Nanobody variants against a bacterial AAA-type ATPase domain

An arginine stands out among the largely hydrophobic helix and strand residues of this site on a bacterial ATPase AAA-type core domain-containing protein. The binder is a nanobody. Every complex described here is a computed model, and every outcome is a prediction rather than a measurement.

Target sequence: MFSNRFGKKAIYLLDEPEAALSPARQLAFLQIIKELEQEAQFIIATHSPILLGYPHAQIIDFDARPIRETRYEDTMHYIITRRFLENRSKMLQELFDEGDE

Starting nanobody: EVQLLESGGGEVQPGGSLRLSCAASGFTGPIVEMSWYRQAPGKQREWVSTILPAVPPAYAESVKGRFTISRDNAKNTLYLQMSSLRAEDTAVYYCAAVSMEIVPGEIDEVHPDEYWGQGTLVTVKP

The two are predicted to dock like this:
């Protein structure tokens, strides 16, 4: 089967595609990836906790030394975003150093 | 050719019900968001309801509990079930859809595109 037979690319390179997408549209983009993944490879540079959460995605941490693969749950994107959403007021109090007075 | 075609409008008595349909055709990319809007005579177009993947549908406050949006993905058709209709619901109802395309380049880009139907008239008799 030819990957270009219907005008589709075999490899898609995307640089921070979430910048133009609402969170809901980022979820819809995961559906597009799922529909196309059998015919194409996606290589995505992203800071989005939604896009990073695509099941079974290989996540490469370019800030690590040496550069390494990481688990979604070990990304700072996941850790910080989860904590912020679950504990917004407390996290902001700690960040602004306002909790004791 | 991309086309959104609404149907199901008509005249109805107060308290009555109608079901609007919007058939989508000609899309080359997946449809990722569908909405209903309405425009009463002499007024601005207003949002009615939106359906998105993986989240509950959203409704304007004026229609909550009376209108239900749904989508049949196999038929690429959007529906609006309207009940307990009131005179203020009289309007032209428009279907809107957003598709997302991947635009090839040295770096590929994701572009959302918005499409509109021509509308279907709903008249609730005084």
């Amino acid at each position: 089967m030819f990957s270009n037979r219907f005008g589709k690319k075999a490899i898609y390179l995307l640089d921070e595609p979430e910048a133009a997408l609402s969170p809901a549209r980022q979820l819809a983009f995961l559906q597009i990836i799922k529909e196309l993944e059998q015919e194409a490879q996606f290589i995505i540079a992203t800071h989005s906790p939604i896009l990073l959460g695509y099941p079974h995605a290989q996540i490469i941490d370019f800030d690590a030394r040496p550069i390494r693969e990481t688990r979604y749950e070990d990304t700072m994107h996941y850790i910080i975003t989860r904590r912020f959403l679950e504990n917004r007021s407390k996290m902001l109090q700690e960040l602004f150093d306002e909790g004791d007075e | 050719e991309v086309q959104l075609l609404e149907s199901g409008g008509g005249e109805v008595q107060p308290g009555g019900s109608l079901r609007l349909s919007c058939a989508a055709s000609g899309f080359t990319g997946p449809i990722v968001e569908m909405s209903w809007y309405r425009q009463a005579p002499g007024k601005q177009r207003e949002w009615v309801s939106t359906i998105l993947p993986a989240v509950p549908p959203a409704y304007a406050e004026s229609v909550k509990g009376r209108f239900t949006i749904s989508r049949d993905n196999a038929k690429n058709t959007l529906y609006l079930q309207m009940s307990s209709l009131r005179a203020e619901d009289t309007a032209v109802y428009y279907c809107a859809a957003v598709s997302m395309e991947i635009v090839p380049g040295e770096i590929d880009e994701v572009h959302p595109d918005e499409y509109w139907g021509q509308g279907t008239l709903v008249t609730v008799k005084p």

Numbering runs sequentially along each chain and follows no antibody scheme. Each candidate makes replacements in the template, the best nanobody so far, which changes only when a candidate comes out ahead.

The first candidate changes Glu33 to Asp in CDR1, where the glutamate forms a salt bridge with target Arg25. It comes out level in the prediction. Aspartate keeps the bridge, so the shorter acid apparently reaches well enough.

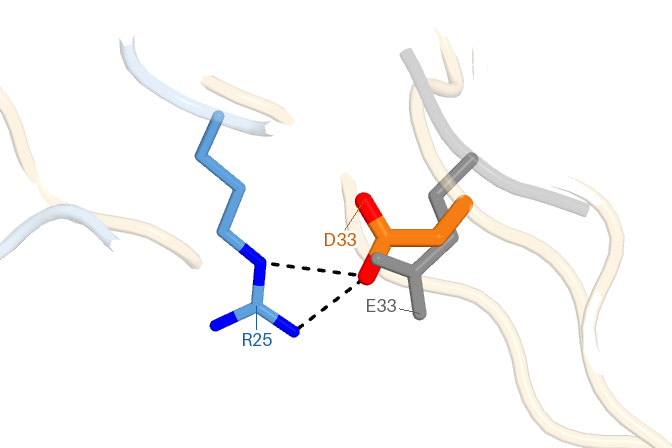
Glu33 to Asp beside target Arg25, with the old side chain gray, the new one orange and the target blue. In every panel, a dashed line is a polar contact in that particular model; the text follows the consensus of the predictions, so the two can differ.

In CDR3, Pro112 to Leu replaces a residue that only grazes target Arg25. This is predicted to boost binding and becomes the template. Leucine lies against target Leu21 and Arg25, probably covering surface that proline cannot reach, and binder Pro30 picks up target Phe2.

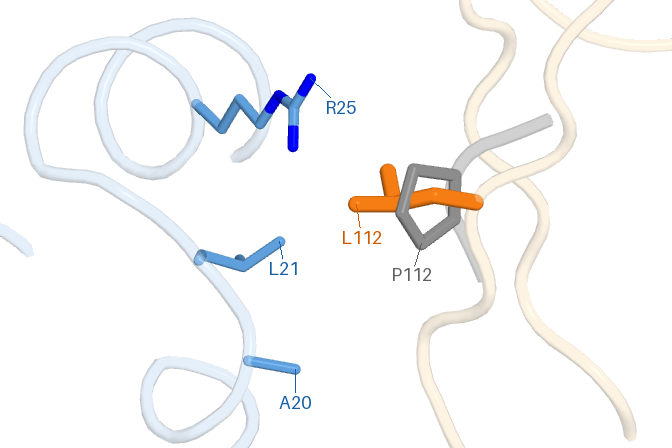
Pro112 to Leu, with target Ala20, Leu21 and Arg25.

Met100 to Trp alters a CDR3 residue nestled among target Leu21, Arg25, Phe29 and Ile32. The candidate comes out far behind in the prediction. No reliable bound arrangement emerges, so there are no new contacts to read, but a rigid indole may not fit where flexible methionine does.

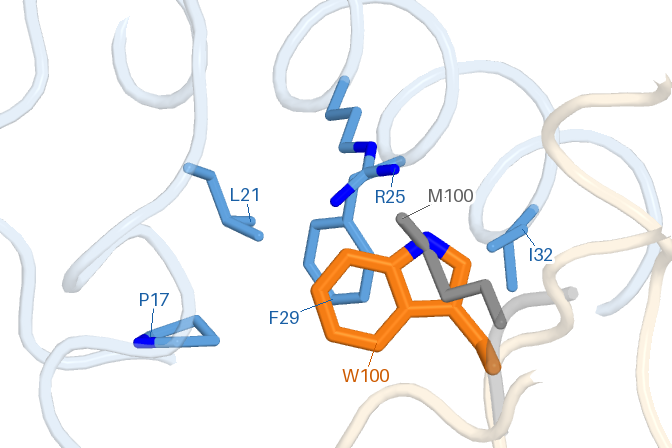
Met100 to Trp, with target Pro17, Leu21, Arg25, Phe29 and Ile32.

Leu52 to Val shortens a CDR2 side chain resting on target Ala24. Predicted binding is about the same. Valine still meets Ala24, which seems enough to stand in for leucine.

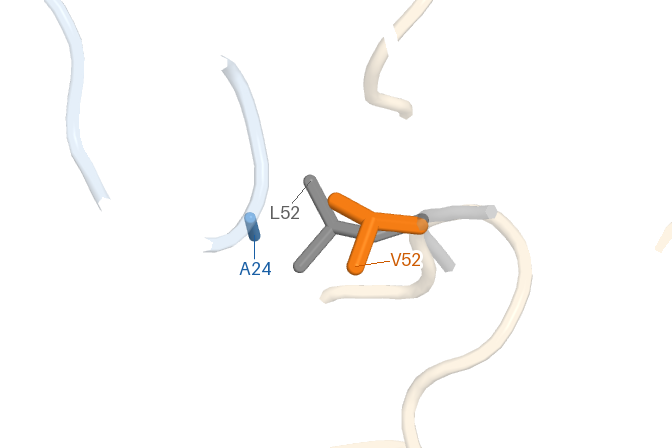
Leu52 to Val, with target Ala24.

One candidate combines Gly29 to Ala in CDR1, Pro53 to Ser in CDR2 and Asp108 to Ser in CDR3. Gly29 brushes target Phe2, and Pro53 sits on target Ala28. Asp108 lies along target Tyr12, Leu13 and Leu14, hydrogen bonding to the Leu13 backbone and forming a salt bridge with target Lys9. The combination comes out ahead in the prediction, and all three replacements enter the template.

Ser53 hydrogen bonds to target Gln31, while Ala29 has no lasting contact. Ser108 gives up the salt bridge but keeps the backbone pairing with Leu13. Binder Met100, Ile102 and Pro104 gain target Ala28, Ile32 and Tyr12 respectively, and Pro30 leaves target Phe2. CDR3 may be seated better, though no single replacement can take the credit.

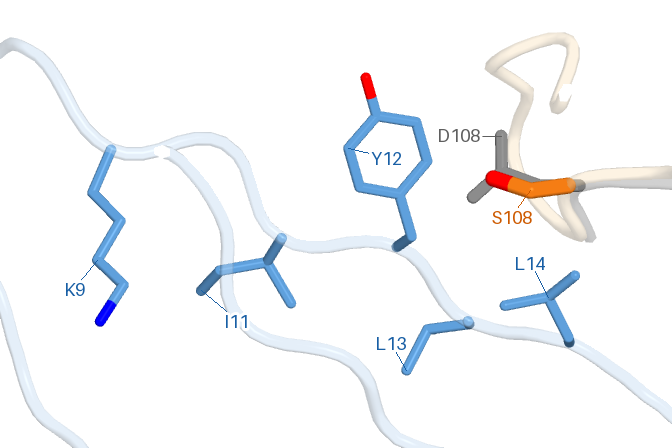
Asp108 to Ser, with target Lys9, Ile11, Tyr12, Leu13 and Leu14.

Leu52 to Tyr returns to the contact with target Ala24. The replacement is predicted to boost binding and is carried forward. Tyrosine has the same partner, but binder Glu33 now lies closely against target Arg25, and Ser53 adds a backbone hydrogen bond to target Gln31. The benefit may be indirect, with the ring settling neighboring loops.

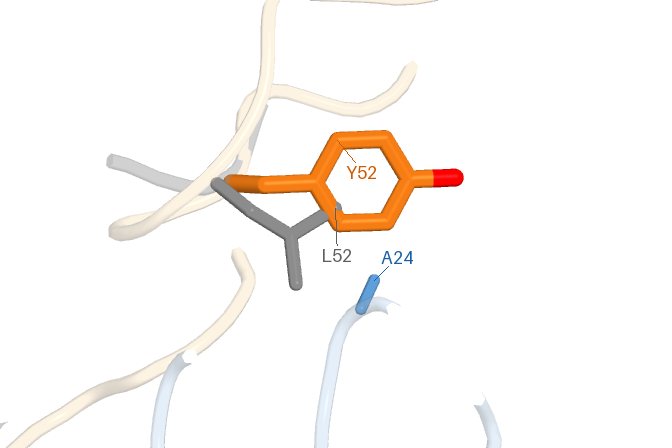
Leu52 to Tyr, with target Ala24.

Next come Ser53 to Asp, Ser108 to Glu and Val110 to Ala together. The serines hydrogen bond to target Gln31 and Leu13 respectively, and Val110 in CDR3 leans on target Phe29. The set is predicted to diminish binding greatly. Asp53 loses the bonds to Gln31, whereas Glu108 keeps the backbone pairing and Ala110 still meets Phe29. Other CDR3 contacts shift, with Pro104 leaving target Tyr12. Lost hydrogen bonds, added charge and reduced hydrophobic bulk could each contribute.

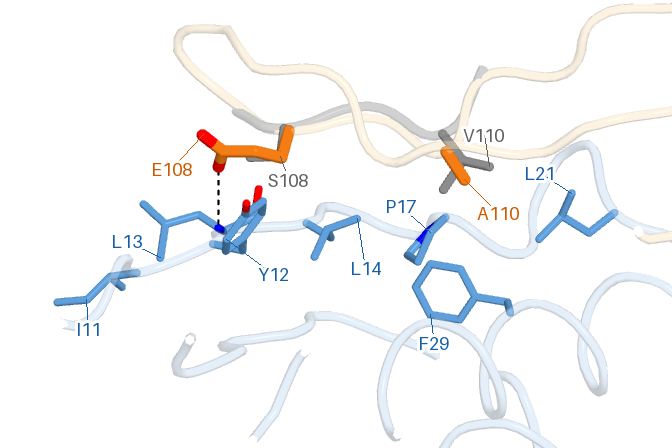
Ser108 to Glu and Val110 to Ala, with target residues including Tyr12, Leu13, Leu14 and Phe29.

Glu33 to Trp puts an aromatic ring in place of the acid paired with target Arg25. In the prediction it falls far behind. Tryptophan touches the arginine but cannot form a salt bridge, and binder Ser53 loses its backbone hydrogen bond, while Ala54 and Met100 lose target Leu27 and Arg25 respectively. Since aspartate is tolerated, the charge probably matters, although the ring's bulk may also hurt.

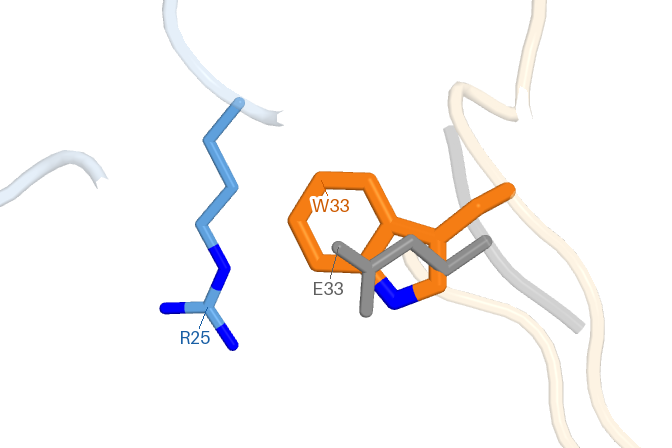
Glu33 to Trp, with target Arg25.

Glu106 to Val removes a CDR3 charge that scarcely reaches target Leu13. The prediction hardly moves. Valine is just as marginal, suggesting that this side chain adds little to the interface.

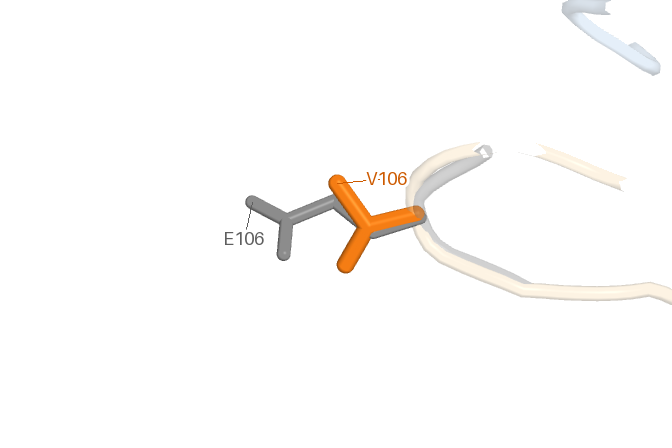
Glu106 to Val, with no target residue near enough to be drawn.

Another candidate joins Tyr52 to Pro, Ser53 to Gly and Ser108 to Asp, at positions engaging target Ala24, Gln31 and the Leu13 strand respectively. It comes out behind in the prediction. Pro52 retains Ala24 and Asp108 retains the strand, but Gly53 makes no steady contact, and binder Ile102 and Pro104 lose target Ile32 and Tyr12. The missing Gln31 bonds are a plausible cause, though the three effects cannot be separated.

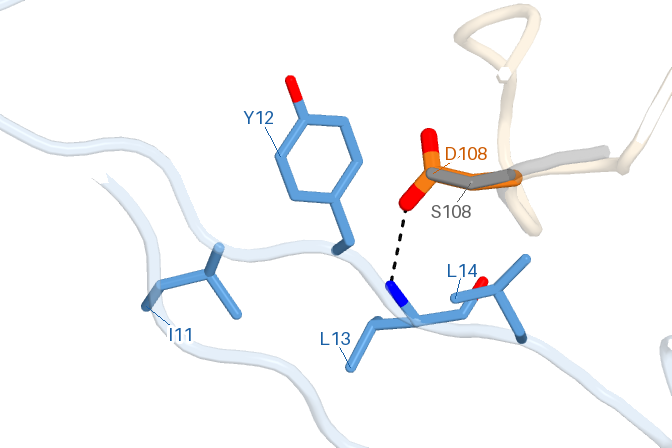
Ser108 to Asp, with target Ile11, Tyr12, Leu13 and Leu14.

Val55 to Ala trims a CDR2 residue at the fringe of target Ala24 and Leu27. Candidate and template come out even in the prediction. Alanine only skims Ala24, and there was probably little to lose.

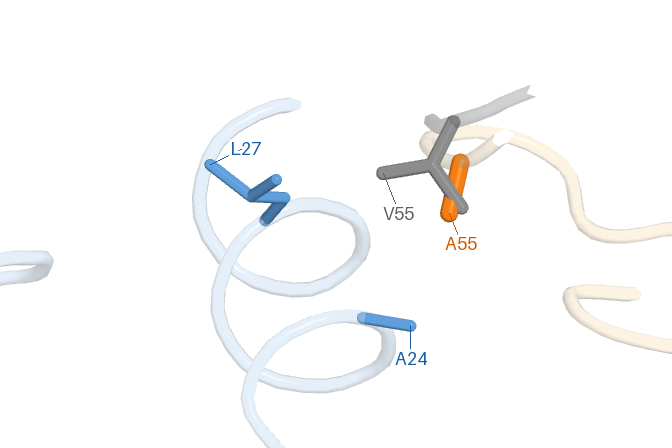
Val55 to Ala, with target Ala24 and Leu27.

Val32 to Trp, Ser53 to Thr and Ala54 to Tyr enlarge CDR1 and CDR2 residues that meet the target helix at Ala28, Gln31 and Leu27 respectively. Together they are predicted to diminish binding. Trp32 reaches target Arg25 as well as Ala28, and Tyr54 moves onto Gln31, but Thr53 loses the hydrogen bonds and binder Pro30 leaves target Ile32. The extra bulk may shift the loops on the helix.

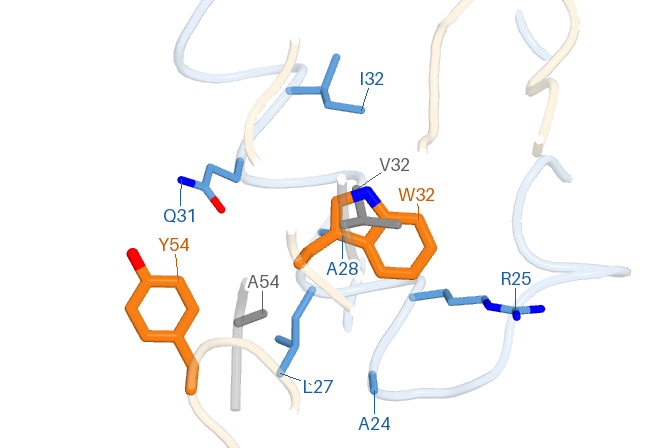
Val32 to Trp and Ala54 to Tyr, with target Ala24, Arg25, Leu27, Ala28, Gln31 and Ile32.

Val32 to Trp alone isolates the change over target Ala28. This candidate also comes out behind in the prediction. The ring spreads over target Ala28, Gln31 and Ile32, yet binder Pro30 loses Ile32, Glu33 fits less closely against target Arg25, and Ser53 loses its backbone hydrogen bond. Tryptophan seems to gain its contacts at its neighbors' expense.

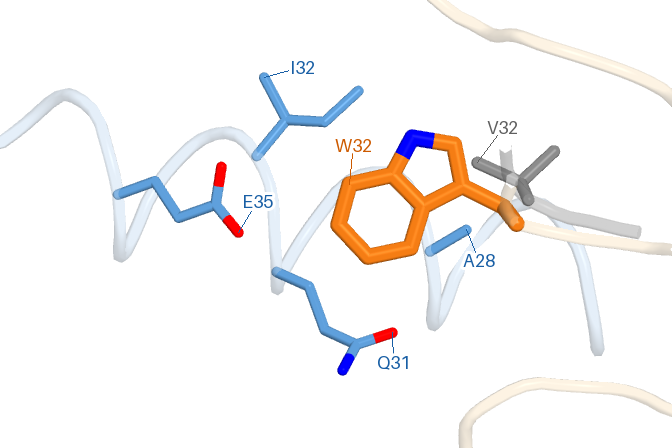
Val32 to Trp, with target Ala28, Gln31, Ile32 and Glu35.

Ala54 to Thr modestly enlarges the residue touching target Leu27. Predicted binding stays much as it was. Threonine hydrogen bonds to the backbone of target Ala24 and touches Leu27, Ala28 and Gln31 on the same helix. The contacts do not explain why this brings no gain.

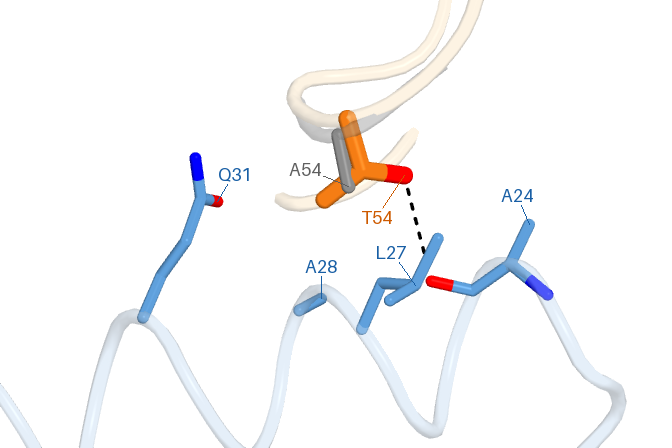
Ala54 to Thr, with target Ala24, Leu27, Ala28 and Gln31.

Val110 to Ile lengthens the side chain against target Phe29. The prediction is essentially a tie. Isoleucine also reaches target Leu14, Pro17 and Leu21, so there appears to be room here, with no evident reward for filling it.

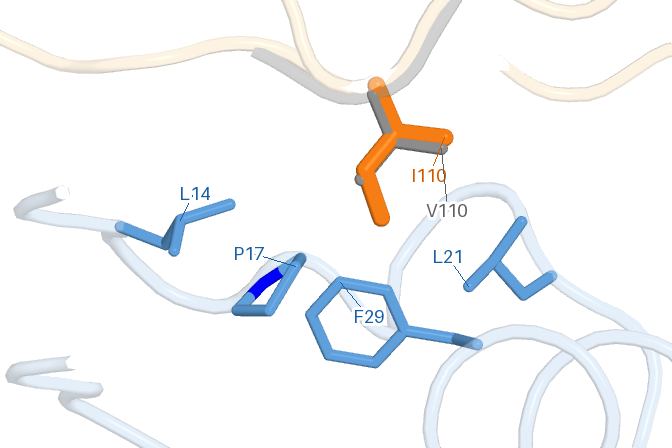
Val110 to Ile, with target Leu14, Pro17, Leu21 and Phe29.

Ile107 to Phe changes a CDR3 residue lying on target Leu13. It comes out neither ahead nor behind in the prediction. Phenylalanine keeps that contact, suggesting that either hydrophobic shape serves.

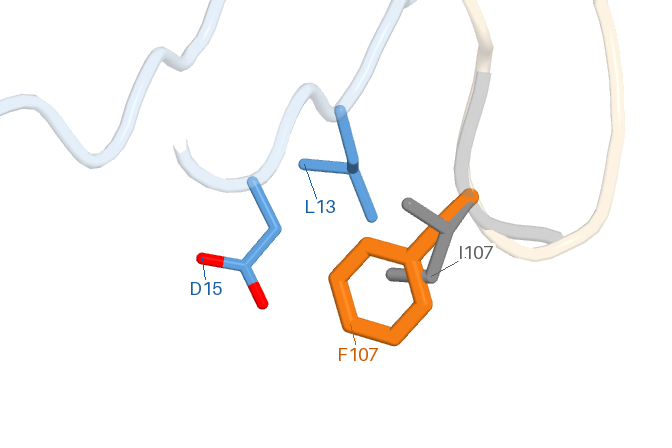
Ile107 to Phe, with target Leu13 and Asp15.

Val98 to Ile extends a CDR3 residue in glancing contact with target Arg25. Predicted binding is effectively unchanged. Isoleucine gets no real purchase on the arginine either, which probably explains the result.

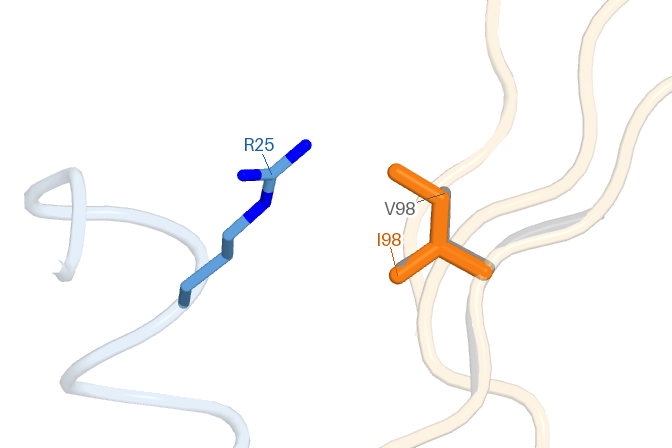
Val98 to Ile, with target Arg25.

The best design overall is the template carrying Gly29 to Ala, Leu52 to Tyr, Pro53 to Ser, Asp108 to Ser and Pro112 to Leu. It comes out far ahead of the start in the prediction, and its interface is modeled with confidence.

Final nanobody: EVQLLESGGGEVQPGGSLRLSCAASGFTAPIVEMSWYRQAPGKQREWVSTIYSAVPPAYAESVKGRFTISRDNAKNTLYLQMSSLRAEDTAVYYCAAVSMEIVPGEISEVHLDEYWGQGTLVTVKP

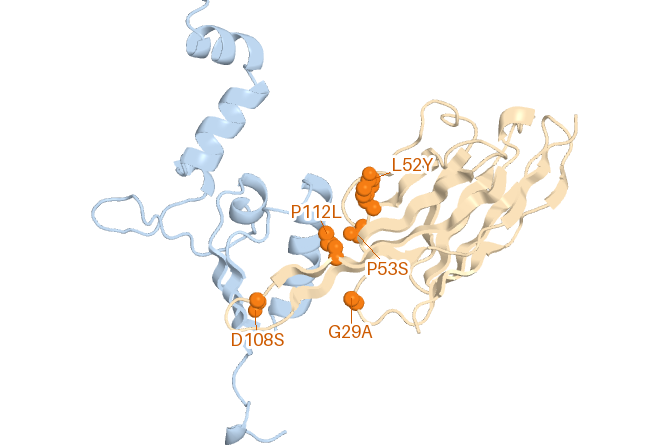
The whole final complex, with the target pale blue, the binder pale orange and side chains that differ from the start as orange spheres.

Against this target, the predictions favor an acid at binder position 33 to pair with target Arg25, and leucine at 112 to cover that arginine and target Leu21. Binder Met100, Ile102 and Val110 supply aliphatic surface around target Phe29, while the backbone at 108 pairs with the target strand at Leu13, with serine as the side chain in the best design. Along the target helix, the favored binder has a compact valine at 32, tyrosine at 52 and serine at 53 bonding to target Gln31, although both serines are judged only in combinations.

The predictions argue against tryptophan at binder positions 32, 33 and 100, and against combinations that give up the hydrogen bonds to target Gln31. Binder positions 54, 55, 98, 106, 107 and 110 tolerate the single replacements tried, and extra contacts at 54 and 110 do not in themselves boost predicted binding.